Engineer: The target is a Spo0E family aspartyl-phosphate phosphatase from Cyanophyceae, and the binder is an antibody Fv.

Target: MMRICEIVQQTLKTGYLSIESENQLRLLLQTTKYQLEDLKAFMQLQQSAMTGAVIQESRELRHCVKH

Starting design: VH: EVQLVQSGAEVKKPGSSVKVSCKASGGIFRDYTISWVRQAPGQGLEWMGGIDGNDGTTNYAQKFQGRVTITADESTSTAYMELSSLRSEDTAVYYCARSNIDILDVDEDFYSWGQGTLVTVSS VL: NFMLTQPHSVSESPGKTVTISCTRSSGGTISPFLYWYQQRPGSAPTTVIYRLFNRPSGVPDRFSGSIDSSSNSASLTISGLKTEDEADYYCQSDDLIRRLKVFGGGTKLTVL

Where is the site?

Analyst: On a mostly helical surface with adjoining loops. Binder residues carry HC or LC, for heavy or light chain; unprefixed residues are the target's. Numbering is sequential along each chain. Every structure here is computed, and every effect comes from comparing predictions rather than measurements.

Engineer: HC Asn54 grazes Arg62 and Lys66, and HC Val106 rests against Gln46 and Met50. Would HC N54E with HC V106S make the complex more or less stable?

Analyst: About equally stable, as modelled, so the start remains the running best. HC Glu54 forms a salt bridge with Arg62, perhaps offsetting the packing that HC Ser106 loses.

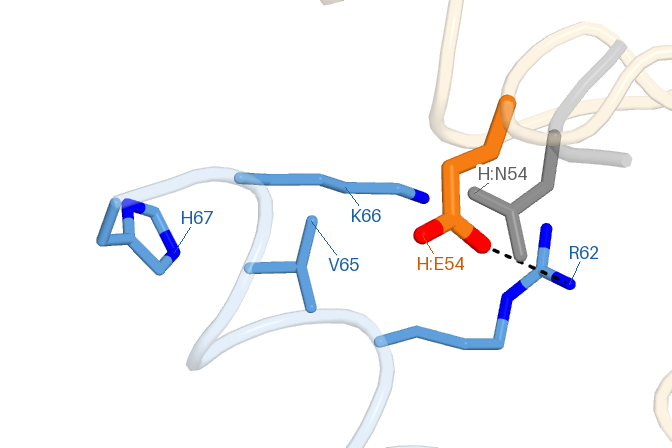
HC N54E near Arg62 and Lys66, with the old side chain gray, the new orange and target residues blue. Each close-up shows one of several predicted models, with close polar atoms joined by dashes; the text goes by what most predictions agree on, which may be fewer bonds.

Engineer: HC Arg30 makes a backbone hydrogen bond to Arg62; LC Leu96 makes one to Gln30 and contacts Arg26 and Leu29. Would HC R30Y with LC L96F beat the running best?

Analyst: Probably not; it is predicted to fall short. HC Tyr30 loses steady contact, while LC Phe96 packs against the leucine's partners without the bond. The pose shifts, possibly to accommodate the rings.

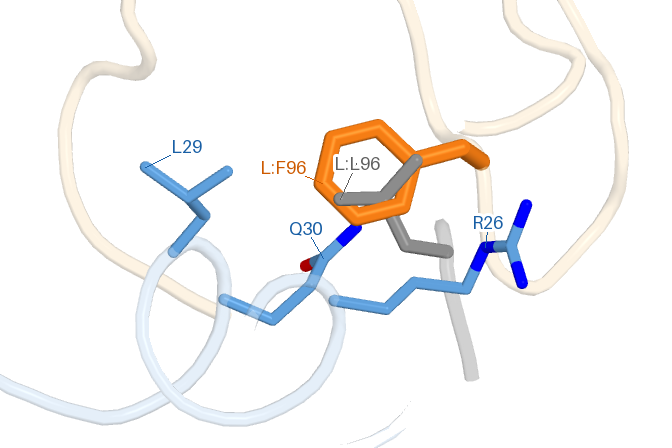
LC L96F beside Arg26, Leu29 and Gln30.

Engineer: HC Asp102 pairs with Arg59 and hydrogen-bonds to Gln56, though near like-charged Glu22. LC Phe53 lies against Met43. Are HC D102N and LC F53D a help, a hindrance, or neither?

Analyst: A predicted hindrance. In a shifted pose, HC Asn102 has only a backbone bond to Arg59, and LC Asp53 leaves Met43. Losing a salt bridge and hydrophobic contact probably outweighs any relieved repulsion.

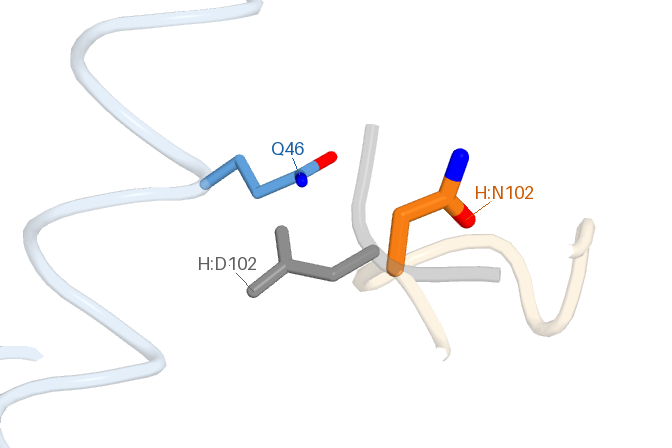
HC D102N with Gln46, the old binder laid onto the new pose.

Engineer: HC Thr58 has no steady target contact, and HC Ile101 makes a backbone bond to Arg26. Is binding better with HC T58A and HC I101E?

Analyst: Yes, it is predicted better, and both carry forward. HC Ala58 stays clear and HC Glu101 keeps that bond, so the contacts don't explain the gain.

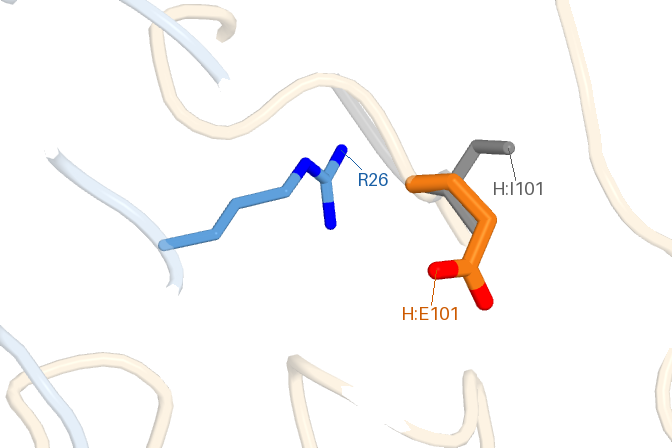
HC I101E beside Arg26.

Engineer: HC Leu104 nestles among Leu17, Phe42, Leu45, Gln46, Ala49 and Gln56; LC Asp95 hydrogen-bonds to Gln30. Does HC L104I with LC D95I raise, lower or preserve binding?

Analyst: It lowers predicted binding sharply. HC Ile104 loses Gln46 and Ala49, LC Ile95 loses the hydrogen bond, and two salt bridges elsewhere disappear while one forms. Isoleucine's earlier branching may fit this hollow poorly, though either substitution could be responsible.

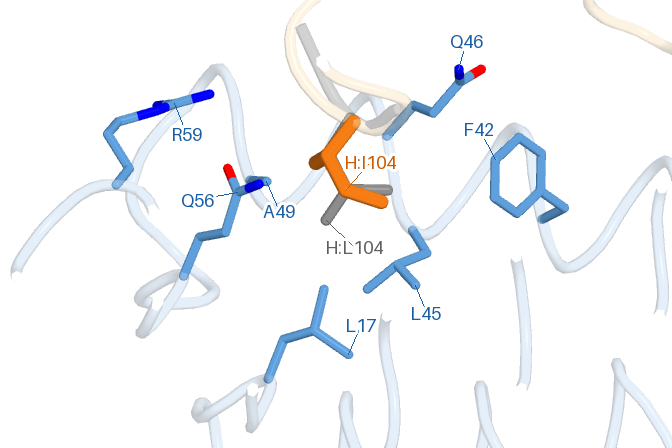
HC L104I among Leu17, Phe42, Leu45, Gln46 and Ala49.

Engineer: HC Asp109 lacks steady contact, while LC Thr29 bonds to the Gln30 and Thr32 backbones and touches Tyr34. Would HC D109K with LC T29V make the complex more or less stable?

Analyst: More stable, by prediction; this candidate becomes the running best. LC Val29 packs against Lys33 and Tyr34, and HC Lys109 stays clear. Either that packing or an indirect charge effect could contribute.

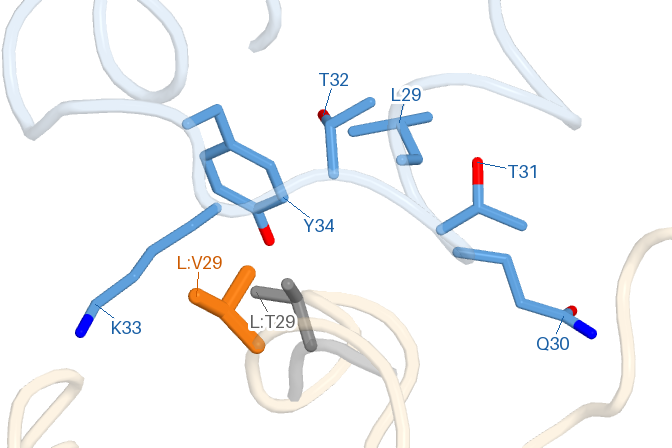
LC T29V beside Thr32, Lys33 and Tyr34.

Engineer: HC Arg30 now skims Arg62, His63 and Val65, and HC Asn54 leans on Arg62. Would HC R30T with HC N54E beat the running best?

Analyst: Probably not; they're predicted even, so neither is kept. HC Thr30 gains a backbone bond to Arg62, and HC Glu54 a salt bridge. The cost of shedding water may cancel those gains.

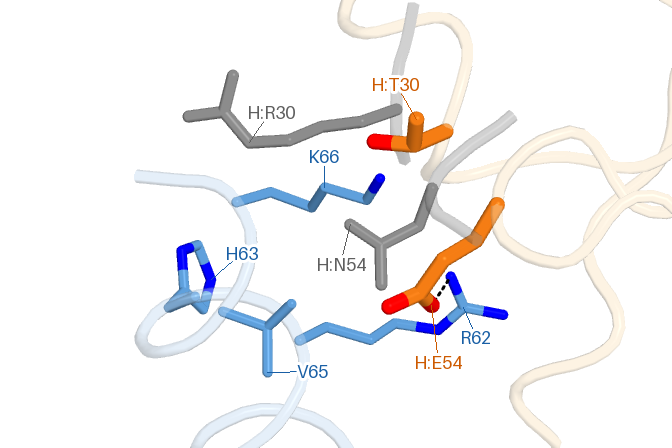
HC R30T and HC N54E near Arg62 and His63.

Engineer: HC Asp102 still holds Gln56 and Arg59, and LC Val29 touches Lys33 and Tyr34. What's your verdict on HC D102Q with LC V29L?

Analyst: A hindrance to predicted binding. HC Gln102 hydrogen-bonds to Arg59 and touches Arg62, while LC Leu29 keeps only Tyr34. A neutral amide probably replaces the charge pair poorly.

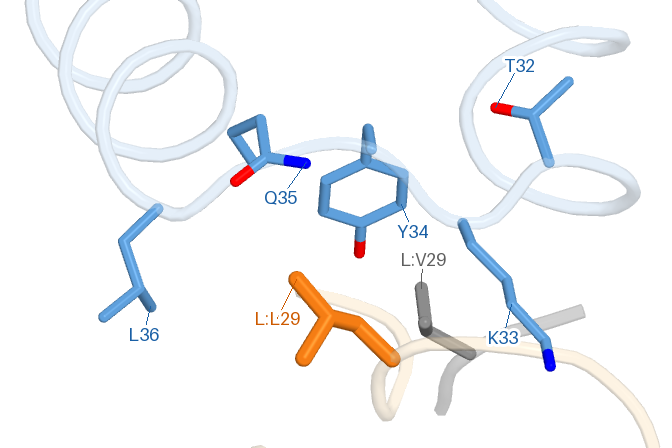
LC V29L beside Lys33 and Tyr34.

Engineer: HC Ile103 contacts Glu22, Arg26 and Phe42, and LC Leu96 contacts Arg26 and Leu29. Is binding better with HC I103E and LC L96E?

Analyst: No, it is predicted far worse. The binder cannot be placed reliably, so its new contacts are unknown. Burying charges against Phe42 and Leu29 is likely costly.

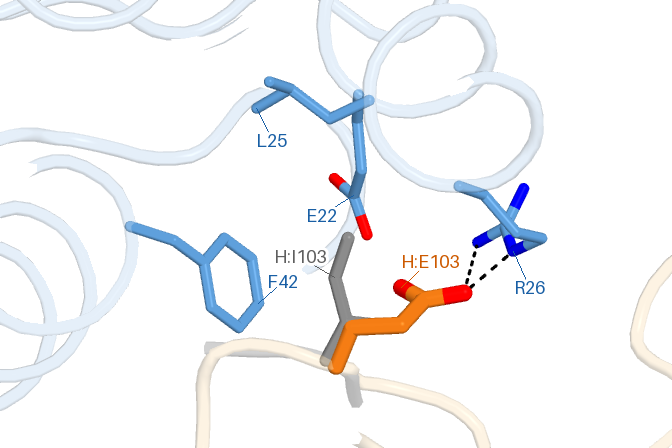
HC I103E with Glu22, Leu25, Arg26 and Phe42.

Engineer: HC Ile28 and HC Phe110 lack steady contacts; HC Glu101 has its backbone bond to Arg26. Do HC I28T, HC E101I and HC F110S raise, lower or preserve binding?

Analyst: They raise predicted binding, and all carry forward. HC Thr28 and HC Ser110 stay clear, while the restored HC Ile101 meets Arg62. HC Asp31 and HC Asp102 gain salt bridges to Arg62, a plausible cause, though no single substitution can take credit.

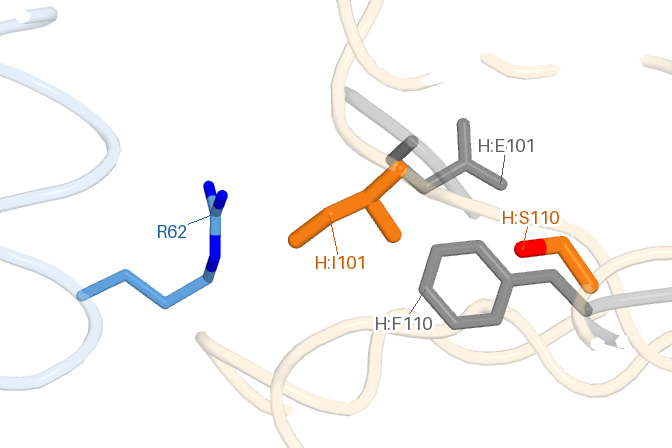
HC E101I and HC F110S with Arg62.

Engineer: HC Asp31 engages Arg62 and His63. LC Pro32 and LC Phe33 cover Leu29 and Phe42, the proline also reaching Leu39. Would HC D31T, LC P32A and LC F33T make the complex more or less stable?

Analyst: Much less stable, as modelled. HC Thr31 only brushes its partners, LC Ala32 keeps just Phe42, and LC Thr33 loses steady contact. Uncovering the hydrophobic patch probably compounds the lost salt bridge.

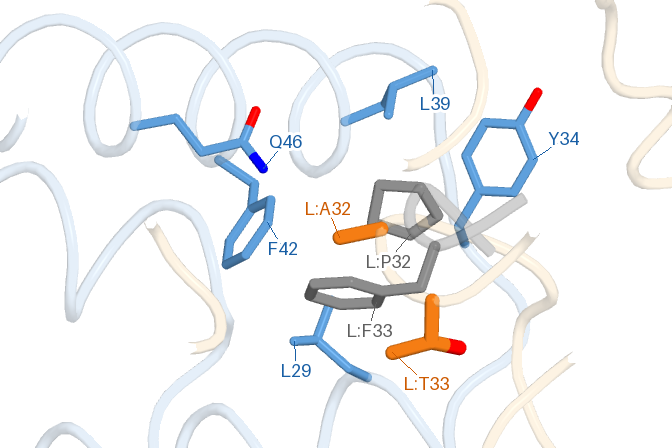
LC P32A and LC F33T facing Leu29, Leu39 and Phe42.

Engineer: HC Asp31 holds Arg62 and His63, HC Val106 meets Gln46 and Met50, and LC Val29 meets Thr32 and Tyr34. Would HC D31S, HC V106A and LC V29T beat the running best?

Analyst: Probably not; this candidate is expected to fall short. HC Ala106 and LC Thr29 retain their partners, but HC Ser31 hardly reaches its own, suggesting the missing salt bridge matters.

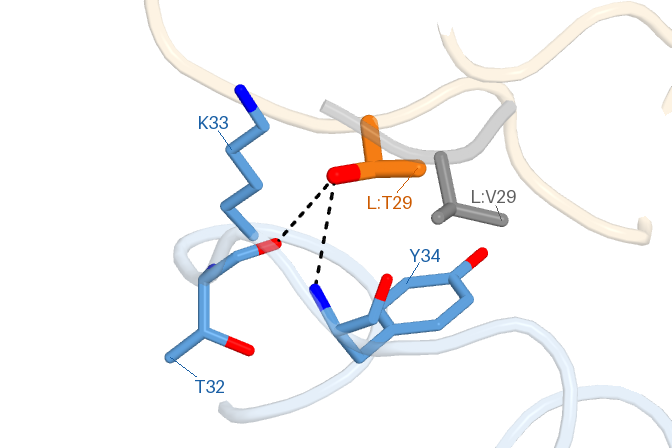
LC V29T near Thr32 and Tyr34, the old binder laid onto the new pose.

Engineer: HC Asp31 and HC Asn54 both contact Arg62. Do HC D31I and HC N54G help, hinder, or neither?

Analyst: They hinder predicted binding. HC Ile31 packs against Arg62 and His63 without polar bonds, and HC Gly54 scarcely reaches Arg62. That arginine also trades HC Asp102 for HC Asp52. Packing apparently cannot replace the acid.

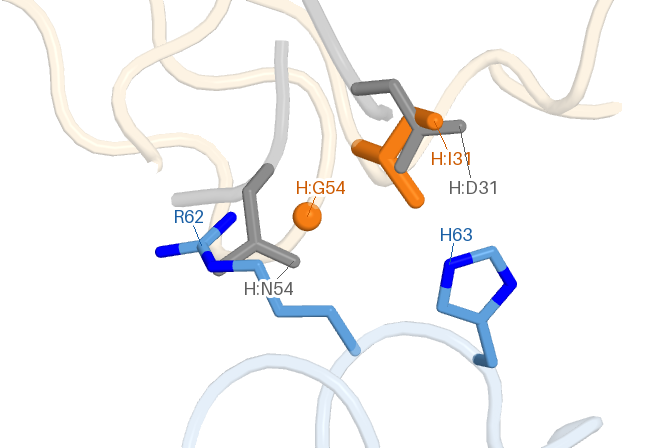
HC D31I and HC N54G beside Arg62 and His63.

Engineer: HC Asp102 bridges Arg59 and Arg62, and LC Val29 lies along Thr32 and Tyr34. Is binding better with HC D102Y and LC V29K?

Analyst: No, it is predicted worse. HC Tyr102 rests against Ser58 and both arginines, while LC Lys29 merely skims Thr32 and Lys33. HC Asp31 loses its bridge too, so weaker charge pairing is a likely cause.

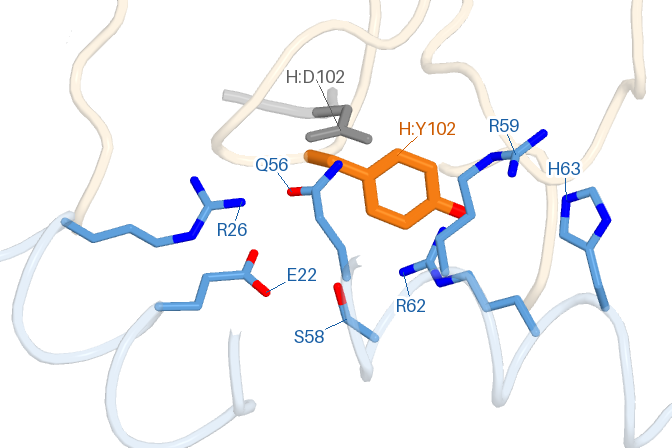
HC D102Y near Ser58, Arg59 and Arg62.

Engineer: HC Ile103 sits against Glu22, Arg26 and Phe42, and LC Phe53 against Met43. Does HC I103V with LC F53Y raise, lower or preserve binding?

Analyst: It lowers predicted binding. Both keep their partners, and HC Val103 adds Leu25 and a backbone bond to Glu22. However, HC Asp102 loses its bonds to Gln56 and Arg59, perhaps because the loop settles differently.

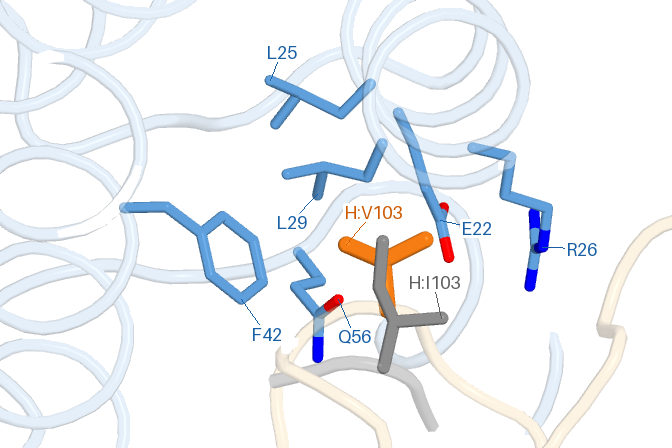
HC I103V among Glu22, Leu25, Arg26 and Phe42.

Engineer: HC Thr28 lacks steady contact; LC Val29 shares a backbone bond with Thr32 and touches Tyr34. Would HC T28I with LC V29S make the complex more or less stable?

Analyst: About equally stable, by prediction, so the running best stands. HC Ile28 grazes His63. LC Ser29 keeps both contacts and bonds to Tyr34's backbone, possibly balancing a lost bond between LC Asp95 and Gln30.

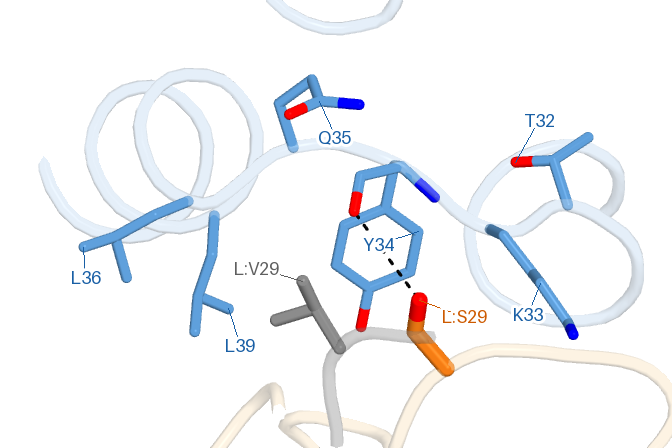
LC V29S beside Thr32 and Tyr34.

Engineer: Which candidate is best overall?

Analyst: The one carrying HC I28T, HC T58A, HC D109K, HC F110S and LC T29V. It is predicted to bind far better than the start, with a confidently modelled interface, although only LC Val29 among those residues steadily touches the target.

Final design: VH: EVQLVQSGAEVKKPGSSVKVSCKASGGTFRDYTISWVRQAPGQGLEWMGGIDGNDGTANYAQKFQGRVTITADESTSTAYMELSSLRSEDTAVYYCARSNIDILDVDEKSYSWGQGTLVTVSS VL: NFMLTQPHSVSESPGKTVTISCTRSSGGVISPFLYWYQQRPGSAPTTVIYRLFNRPSGVPDRFSGSIDSSSNSASLTISGLKTEDEADYYCQSDDLIRRLKVFGGGTKLTVL

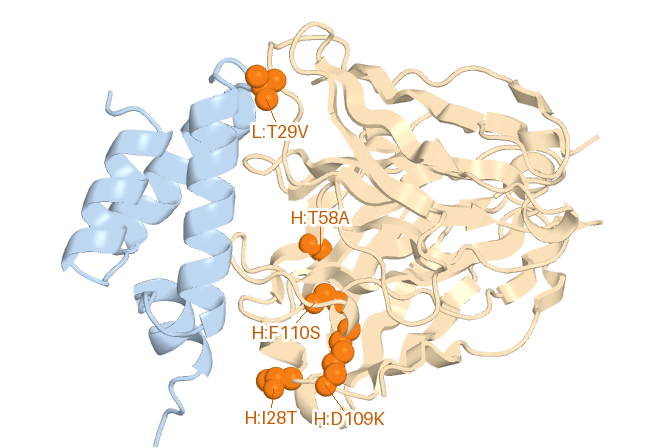
The final complex, target pale blue and binder pale orange, with side chains differing from the start as orange spheres.

Engineer: What does this target want from a binder?

Analyst: The predictions favor hydrophobic cover around Leu29, Phe42 and Met43, supplied by HC Ile103, HC Leu104, LC Pro32, LC Phe33, LC Phe53 and LC Leu96. Around that, they favor acids: HC Asp31 and HC Asp102 for the Arg59 and Arg62 patch, and LC Asp95 for Gln30. LC position 29 appears to accept small side chains such as valine or serine.

Because substitutions come in groups, these preferences are inferences. An extra acid at HC position 54 shows no evident benefit. The predictions argue against removing the arginine-facing aspartates, putting charges on the hydrophobic patch, or shrinking and reshaping the side chains that cover it.